Client: The target is a bacterial 3-keto-disaccharide hydrolase domain-containing protein: MRYFLSRAFSLAAVAVVSLTLSARAADPAPVSGVDAVVKKLPATEKPIHLFDGKDLDGWDGAKEYWSVQDGAIRGANTSPVPSSTYLFTKDSYRNFRLLLEVKQTRSPKHSPMHSAVAVLGERFTDKGDNAHGFKGPLVMFCNDWGVWDAHRRNRVAPGGAGGKLEKVGEWNLIEVLAVGNHIRCAANGGLVFDFTDKPEMLKESPIGLQLHANGQPQEFLFRGLVLTKDPEDKLVTAKDEAKP

The starting design is a 71-residue minibinder: MTEEERKERRRRRIKGIIRQILAFAKRNYTPAEQKTIRLMIMAILNDEQIDLAEKIKRLLALLAEIRKAKQ

Folding the sequences together gives this model.
């Protein structure tokens, strides 16, 4: 049986729903692990919800790859991706905590599927008429962990415990803490890496979600996507080194 | 052999493999399929996370795949 969201809204002035609703009356919305973490944030940190669960208003990326599915941002391709392409926030950020969940639902046969958040760099027009390229640090996750600086420096931080912490095919809770030139990543309650960069390599930029250059079909889902500015310099989802 | 000489040799080999892929595709595939094959080549070339040796390996695999599909 085929359901049309537009049928439910044929009498309404505005079709505002970008999700597929279940006909089940009592079904609760999926609960993000990010929501639980937000309750534990320091009182001085004001959450900014980068994604509303409904549409991509306030995001900039190639329409052929990015959509919303079941309260999550979906990055997927039906033809090869000729160069890595990104879905960007409207605003730029520096000195932030970023919380998200990510799930890979499809793995290419010949290589591990991975994605990243792009931080502290700059947008540019890349090869293949790709208006949504990025130069700068990539906090990588799902099968290939670490910090990469595509176009400039290759890998700049190893993947640490990422491979051991990863939940393949499930939601992975990611925390990225970037204070000054200090970038930490936690996954699923554990520290992945602790990386300090050269200040001159970093600048305030949009946050980007990656769909990797790949000859095979990919699919990633992202949810939560909560940012705080000027955060306390301590991870909240994982233990880092004790402060003296 | 120096690291620069190794890289130059690999770049020449990449170009040769791409020519073989494109020549085979022109003879055996539709224009739409040829576009898909070109996009696959670009995805390999533009992957900044793999080195030239790995690009060669993947391009040879692509060539083998498109040949096998026409057996």
């Amino acid at each position: 049986m085929r359901y049309f969201l537009s049928r439910a809204f044929s009498l309404a002035a505005v079709a505002v729903v970008s999700l597929t609703l279940s006909a089940r009356a009592a079904d609760p919305a999926p609960v993000s692990g990010v929501d639980a973490v937000v309750k534990k944030l320091p009182a001085t940190e004001k959450p900014i919800h980068l994604f509303d669960g409904k549409d991509l208003d306030g995001w900039d990326g190639a329409k052929e790859y990015w959509s919303v599915q079941d309260g999550a941002i979906r990055g997927a391709n039906t033809s090869p991706v000729p160069s890595s392409t990104y879905l960007f926030t409207k605003d730029s950020y520096r000195n932030f905590r970023l919380l998200l969940e990510v799930k890979q639902t499809r793995s290419p046969k010949h290589s591990p599927m991975h994605s990243a958040v792009a931080v502290l760099g700059e947008r540019f027009t890349d090869k293949g008429d790709n208006a949504h390229g990025f130069k700068g640090p990539l906090v990588m996750f799902c099968n290939d962990w670490g910090v990469w600086d595509a176009h400039r420096r290759n890998r700049v931080a190893p993947g640490g415990a990422g491979g051991k912490l990863e939940k393949v095919g499930e939601w992975n809770l990611i925390e990225v803490l970037a204070v000054g030139n200090h970038i930490r990543c936690a996954a699923n309650g554990g520290l992945v890496f602790d990386f300090t960069d050269k200040p001159e390599m970093l600048k305030e930029s949009p946050i980007g979600l990656q769909l990797h250059a790949n000859g095979q079909p990919q699919e990633f889902l992202f949810r939560g996507l909560v940012l705080t500015k000027d955060p306390e310099d301590k991870l909240v989802t994982a233990k880092d080194e004790a402060k003296p | 052999m120096t690291e620069e000489e190794r890289k130059e040799r690999r770049r020449r080999r990449i170009k040769g493999i791409i020519r073989q892929i494109l020549a085979f595709a022109k003879r055996n595939y539709t224009p739409a399929e040829q576009k898909t094959i070109r996009l696959m080549i670009m995805a390999i070339l533009n992957d900044e996370q793999i080195d030239l040796a790995e690009k060669i390996k993947r391009l040879l695999a692509l060539l083998a795949e498109i040949r096998k599909a026409k057996q």

Where do they meet?

Consultant: Mostly on target loops. The binder's second helix lies against target P80, P82, S83, K127 and N214, and the loop after it reaches H114, M140, W148, H151 and H212. None of these binders has been made or tested; structures and outcomes alike are computed.

Client: Each step changes the working design, meaning the best so far. What does E48I do, in the binder's loop?

Consultant: It is predicted to destabilize the complex. E48 rests against target H151, whereas the isoleucine variant has no reliable placement. A branched, nonpolar side chain may suit that spot poorly.

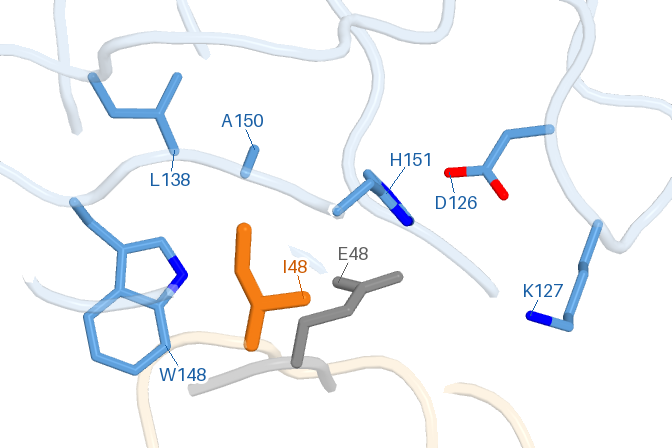
E48I near target K127, W148, A150 and H151, with the old side chain gray, the new one orange and target residues blue. Here and below, any dashes link polar atoms that lie close in one sampled model; a bond that most other predictions lack is treated as absent in the text.

Client: And R58L, in the third helix?

Consultant: That variant is predicted to bind more weakly. R58 has no consistent target partner here, and the variant's position is uncertain, so contacts don't explain the loss.

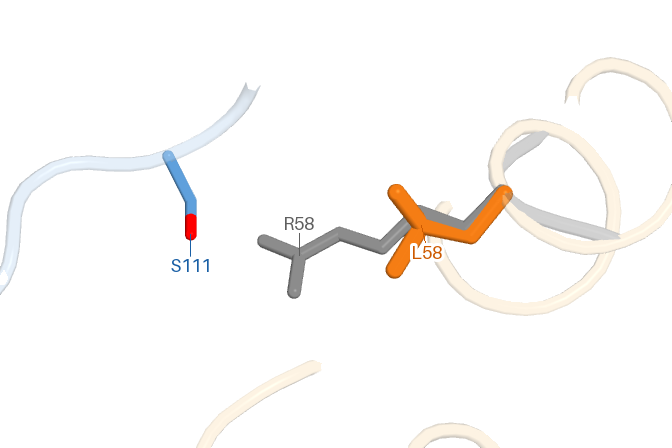
R58L overlaid on the earlier pose, beside target S111.

Client: What about N46L, at the end of the second helix?

Consultant: Weaker binding is predicted. N46 hydrogen-bonds to the backbone of target P82 and leans on S83 and K127. Leucine's side chain cannot make that bond, which may be why no clear binding mode emerges.

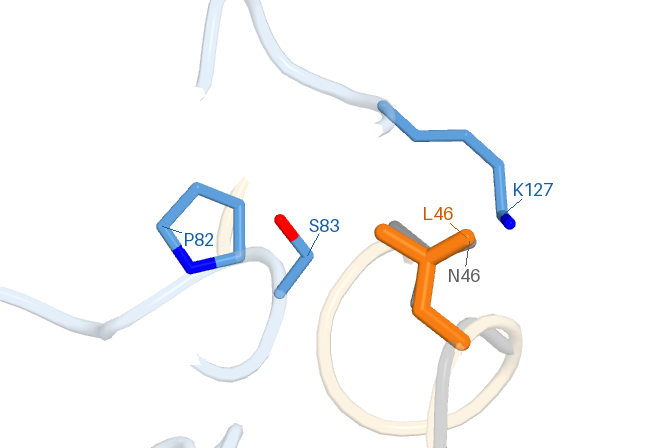
N46L overlaid on the earlier pose, with target P82, S83 and K127.

Client: How does N46D compare with the working design?

Consultant: It is predicted to destabilize the complex greatly, leaving the pose unresolved. Aspartate keeps asparagine's shape but adds a charge and lacks the amide hydrogens, which the backbone carbonyl of target P82 probably needs as a partner.

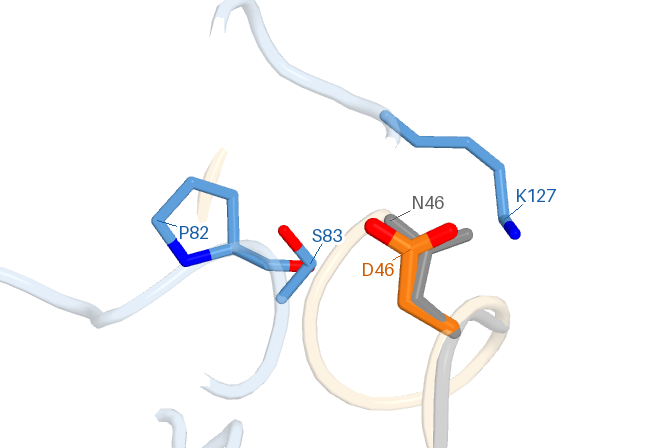
N46D superimposed on the earlier pose, near target P82, S83 and K127.

Client: And N46Q?

Consultant: This variant is predicted to bind much more weakly, with no dependable pose. Glutamine retains the amide but carries it one carbon farther out, so reach seems to matter alongside chemistry at target P82.

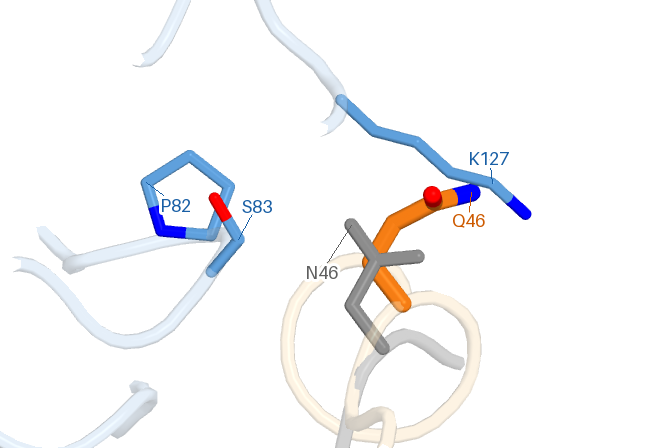
N46Q with target P82, S83 and K127.

Client: What happens with L39A, earlier in that helix?

Consultant: The change is predicted to destabilize the complex. L39 covers target P80 and P82, whose rings offer a nonpolar surface. Alanine is probably too short to span them, though the variant cannot be placed with confidence.

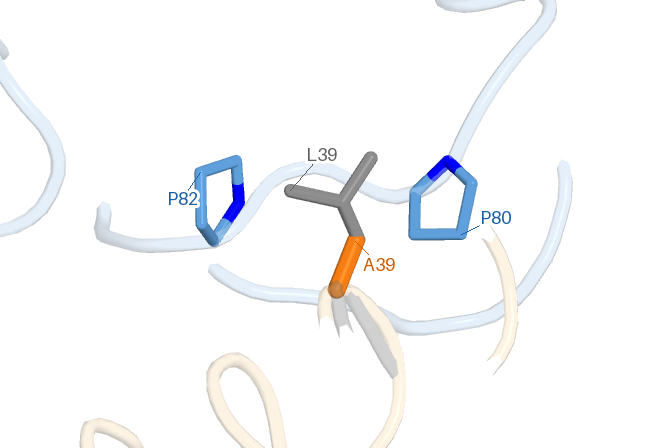
L39A overlaid on the earlier pose, beside target P80 and P82.

Client: What about N28H, in the first helix?

Consultant: It is predicted to stabilize the complex, and joins the working design. Neither side chain touches the target consistently. Binder E48 gains a hydrogen bond to the backbone of target H151, but any link to this change would be indirect.

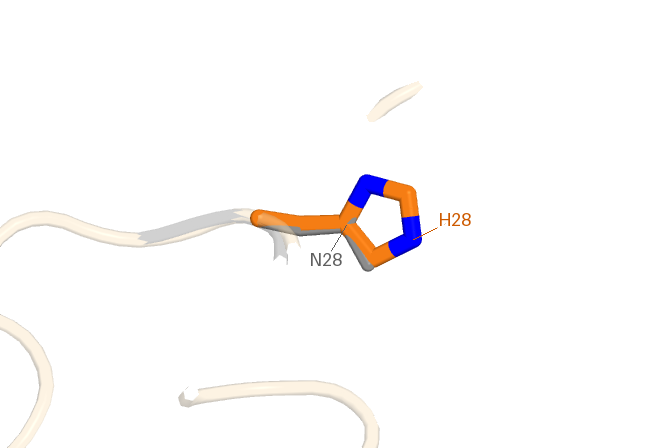
N28H with the old binder laid onto the new pose and no target residue near enough to draw.

Client: Back in the loop, what does Q49F do?

Consultant: The variant is predicted to bind much more tightly, so F49 is kept. In the working design, Q49 touches target M113 and W148. Phenylalanine nestles among H114, L138, M140, W145, W148 and A150, suggesting that its ring fills a largely hydrophobic, aromatic pocket. The binder shifts, and its E48 loses the backbone bond to target H151.

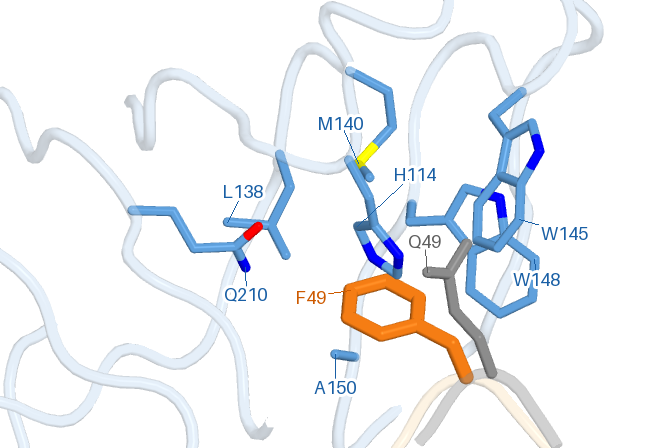
Q49F among target H114, L138, M140, W145, W148 and A150.

Client: And A61E, in the third helix?

Consultant: Tighter binding is predicted, and E61 is carried forward with H28 and F49. Alanine makes no lasting contact, while glutamate hydrogen-bonds to target H110. Its longer, polar side chain plausibly adds an attachment point.

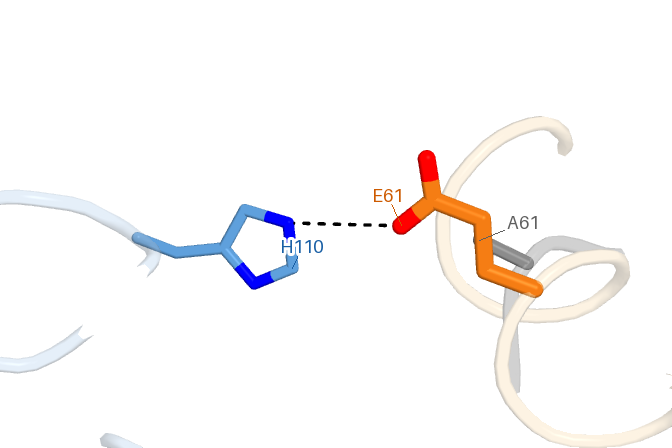
A61E beside target H110.

Client: How does L39F fare on that design?

Consultant: It is predicted to destabilize the complex severely. Phenylalanine touches target P80 and P82 just as leucine does, so the contacts offer no explanation. The rigid ring may simply fit less well.

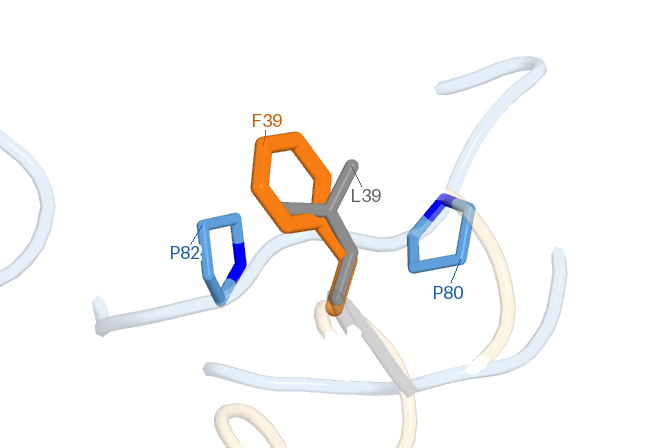
L39F with target P80 and P82.

Client: What about E48D?

Consultant: Much weaker binding is predicted. In the working design, E48 lies against target A150 and H151 and again bonds to the H151 backbone. Aspartate keeps only the A150 contact. The charge is unchanged, which points to lost reach.

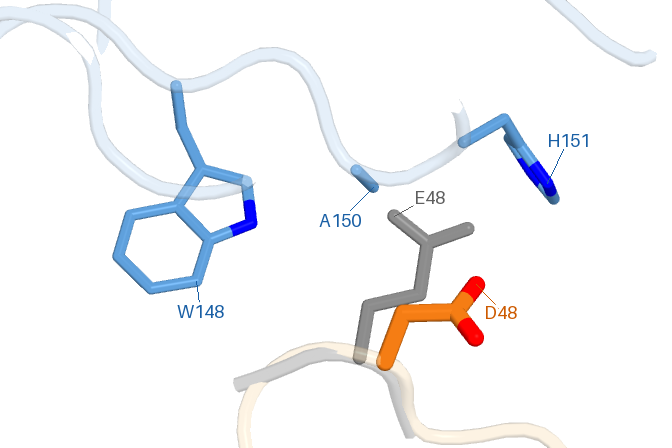
E48D near target W148, A150 and H151.

Client: And N46K?

Consultant: Lysine is predicted to destabilize the complex greatly, and no convincing pose remains. It is probably too long to reproduce the bond to target P82, and it would bring positive charge near K127.

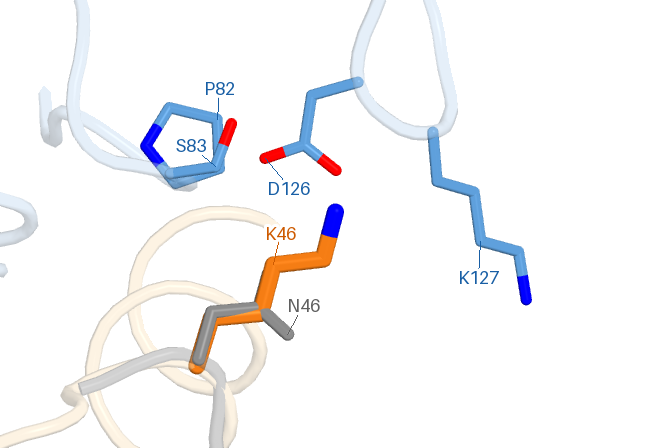
N46K with target P82, S83, D126 and K127.

Client: What does D47Q do, at the start of the loop?

Consultant: The variant is predicted to bind far more weakly. D47 hydrogen-bonds to target H212. Glutamine still touches H212 but bonds to the A213 backbone instead, while binder N46 loses target K127 and binder F49 loses H212. The new bond apparently comes at its neighbors' expense.

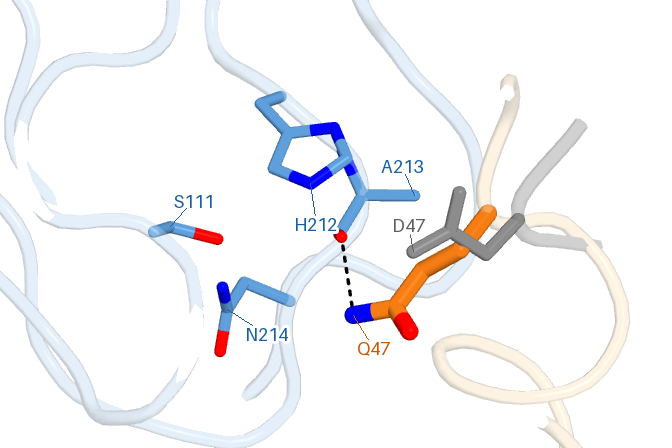
D47Q near target S111, H212, A213 and N214.

Client: How about R58K?

Consultant: It is predicted to destabilize the complex. By now R58 rests on target H110, and lysine loses that contact. The binder's D47, E48 and E61 also lose interactions with target H212, H151 and H110, respectively, although contacts appear with target S84 and M1. Arginine's flat end group may offer something that charge alone does not.

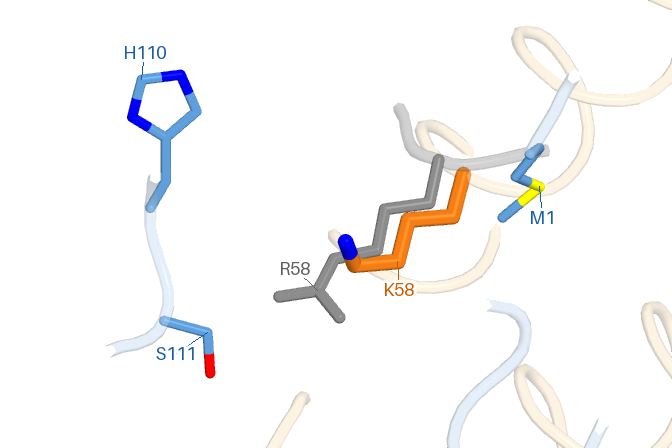
R58K with target M1, H110 and S111.

Client: And L39R?

Consultant: The prediction is much weaker binding. Arginine keeps the proline contacts and adds a salt bridge to target E64, plus hydrogen bonds to Y65 and the P80 backbone. But the binder shifts: its E48 trades target H151 for S84, and its F49 loses target L138. The added polar contacts seem not to repay that disruption.

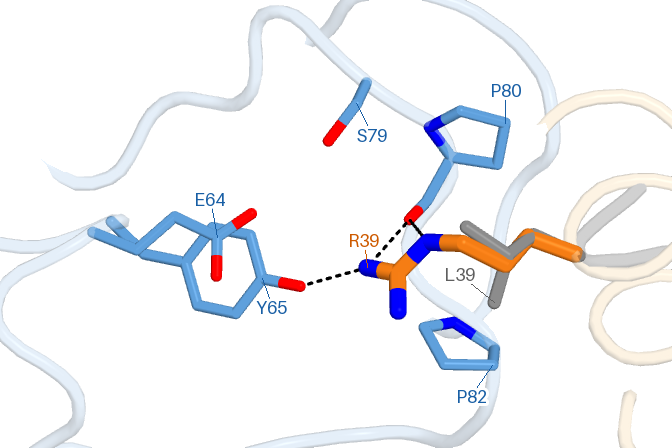
L39R among target E64, Y65, P80 and P82.

Client: What happens with F49A?

Consultant: It is predicted to destabilize the complex sharply. F49 sits against target H114, L138, M140, W148 and H212; alanine loses L138 and only grazes the rest. The binder moves, and its E48 leaves target H151. An emptied pocket is the likely cause.

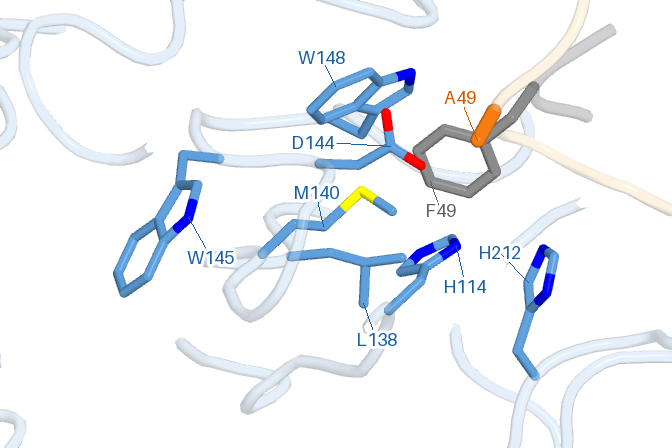
F49A with target H114, L138, M140, W148 and H212.

Client: And F49K?

Consultant: This variant is predicted to bind much more weakly. Lysine keeps target H114, M140 and W148 and forms a salt bridge with D144, but loses L138 and H212. Binder E48 also swaps target H151 for S84. A charge pair appears to be a poor substitute for a ring in this pocket.

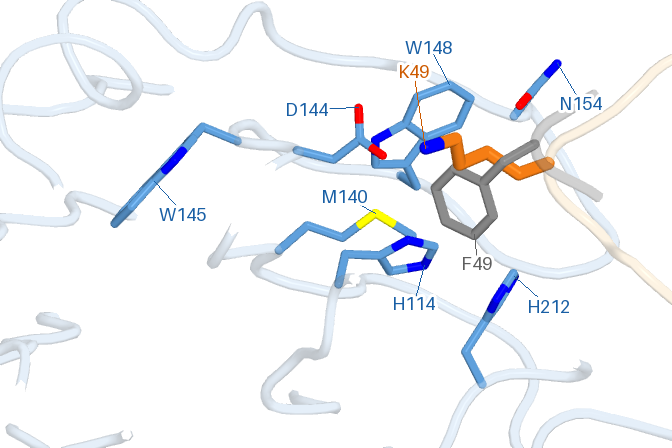
F49K among target H114, M140, D144, W148 and H212.

Client: Which design comes out best overall?

Consultant: The one carrying N28H/Q49F/A61E, which is predicted to bind much more tightly than the starting design: MTEEERKERRRRRIKGIIRQILAFAKRHYTPAEQKTIRLMIMAILNDEFIDLAEKIKRLLELLAEIRKAKQ

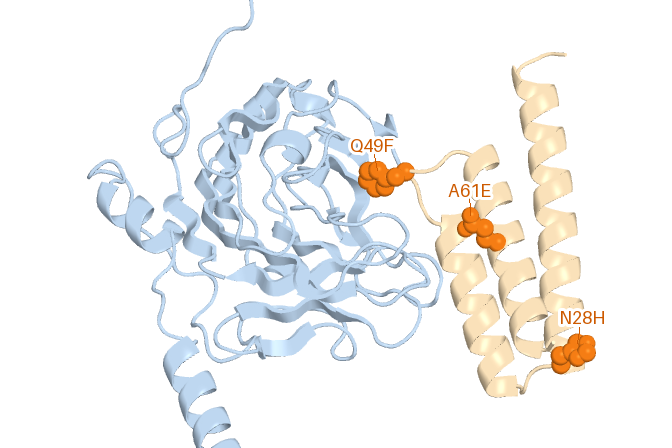
The final complex, with the target pale blue, the binder pale orange and the side chains of N28H/Q49F/A61E as orange spheres.

Client: So what does this target want from a binder?

Consultant: The predictions favor an aromatic anchor at binder position 49, in the pocket lined by target H114, L138, M140 and W148. Beside it, they favor polar side chains of particular lengths: N46 for the target's P82 backbone, D47 for H212 and E48 for the H151 backbone. Target P80 and P82 take a nonpolar cover, with leucine the best of those tried at binder position 39, alongside the binder's unvaried T36, M40 and M42. On the third helix, R58 and E61 engage target H110. Binder H28 is favored too, for reasons that remain unclear.

The predictions argue against shrinking or charging the anchor, against making position 39 smaller, aromatic or charged, and against assuming that similar residues are interchangeable at positions 46, 47, 48 and 58. They also suggest that a new salt bridge or hydrogen bond is a poor trade when it displaces the contacts around it.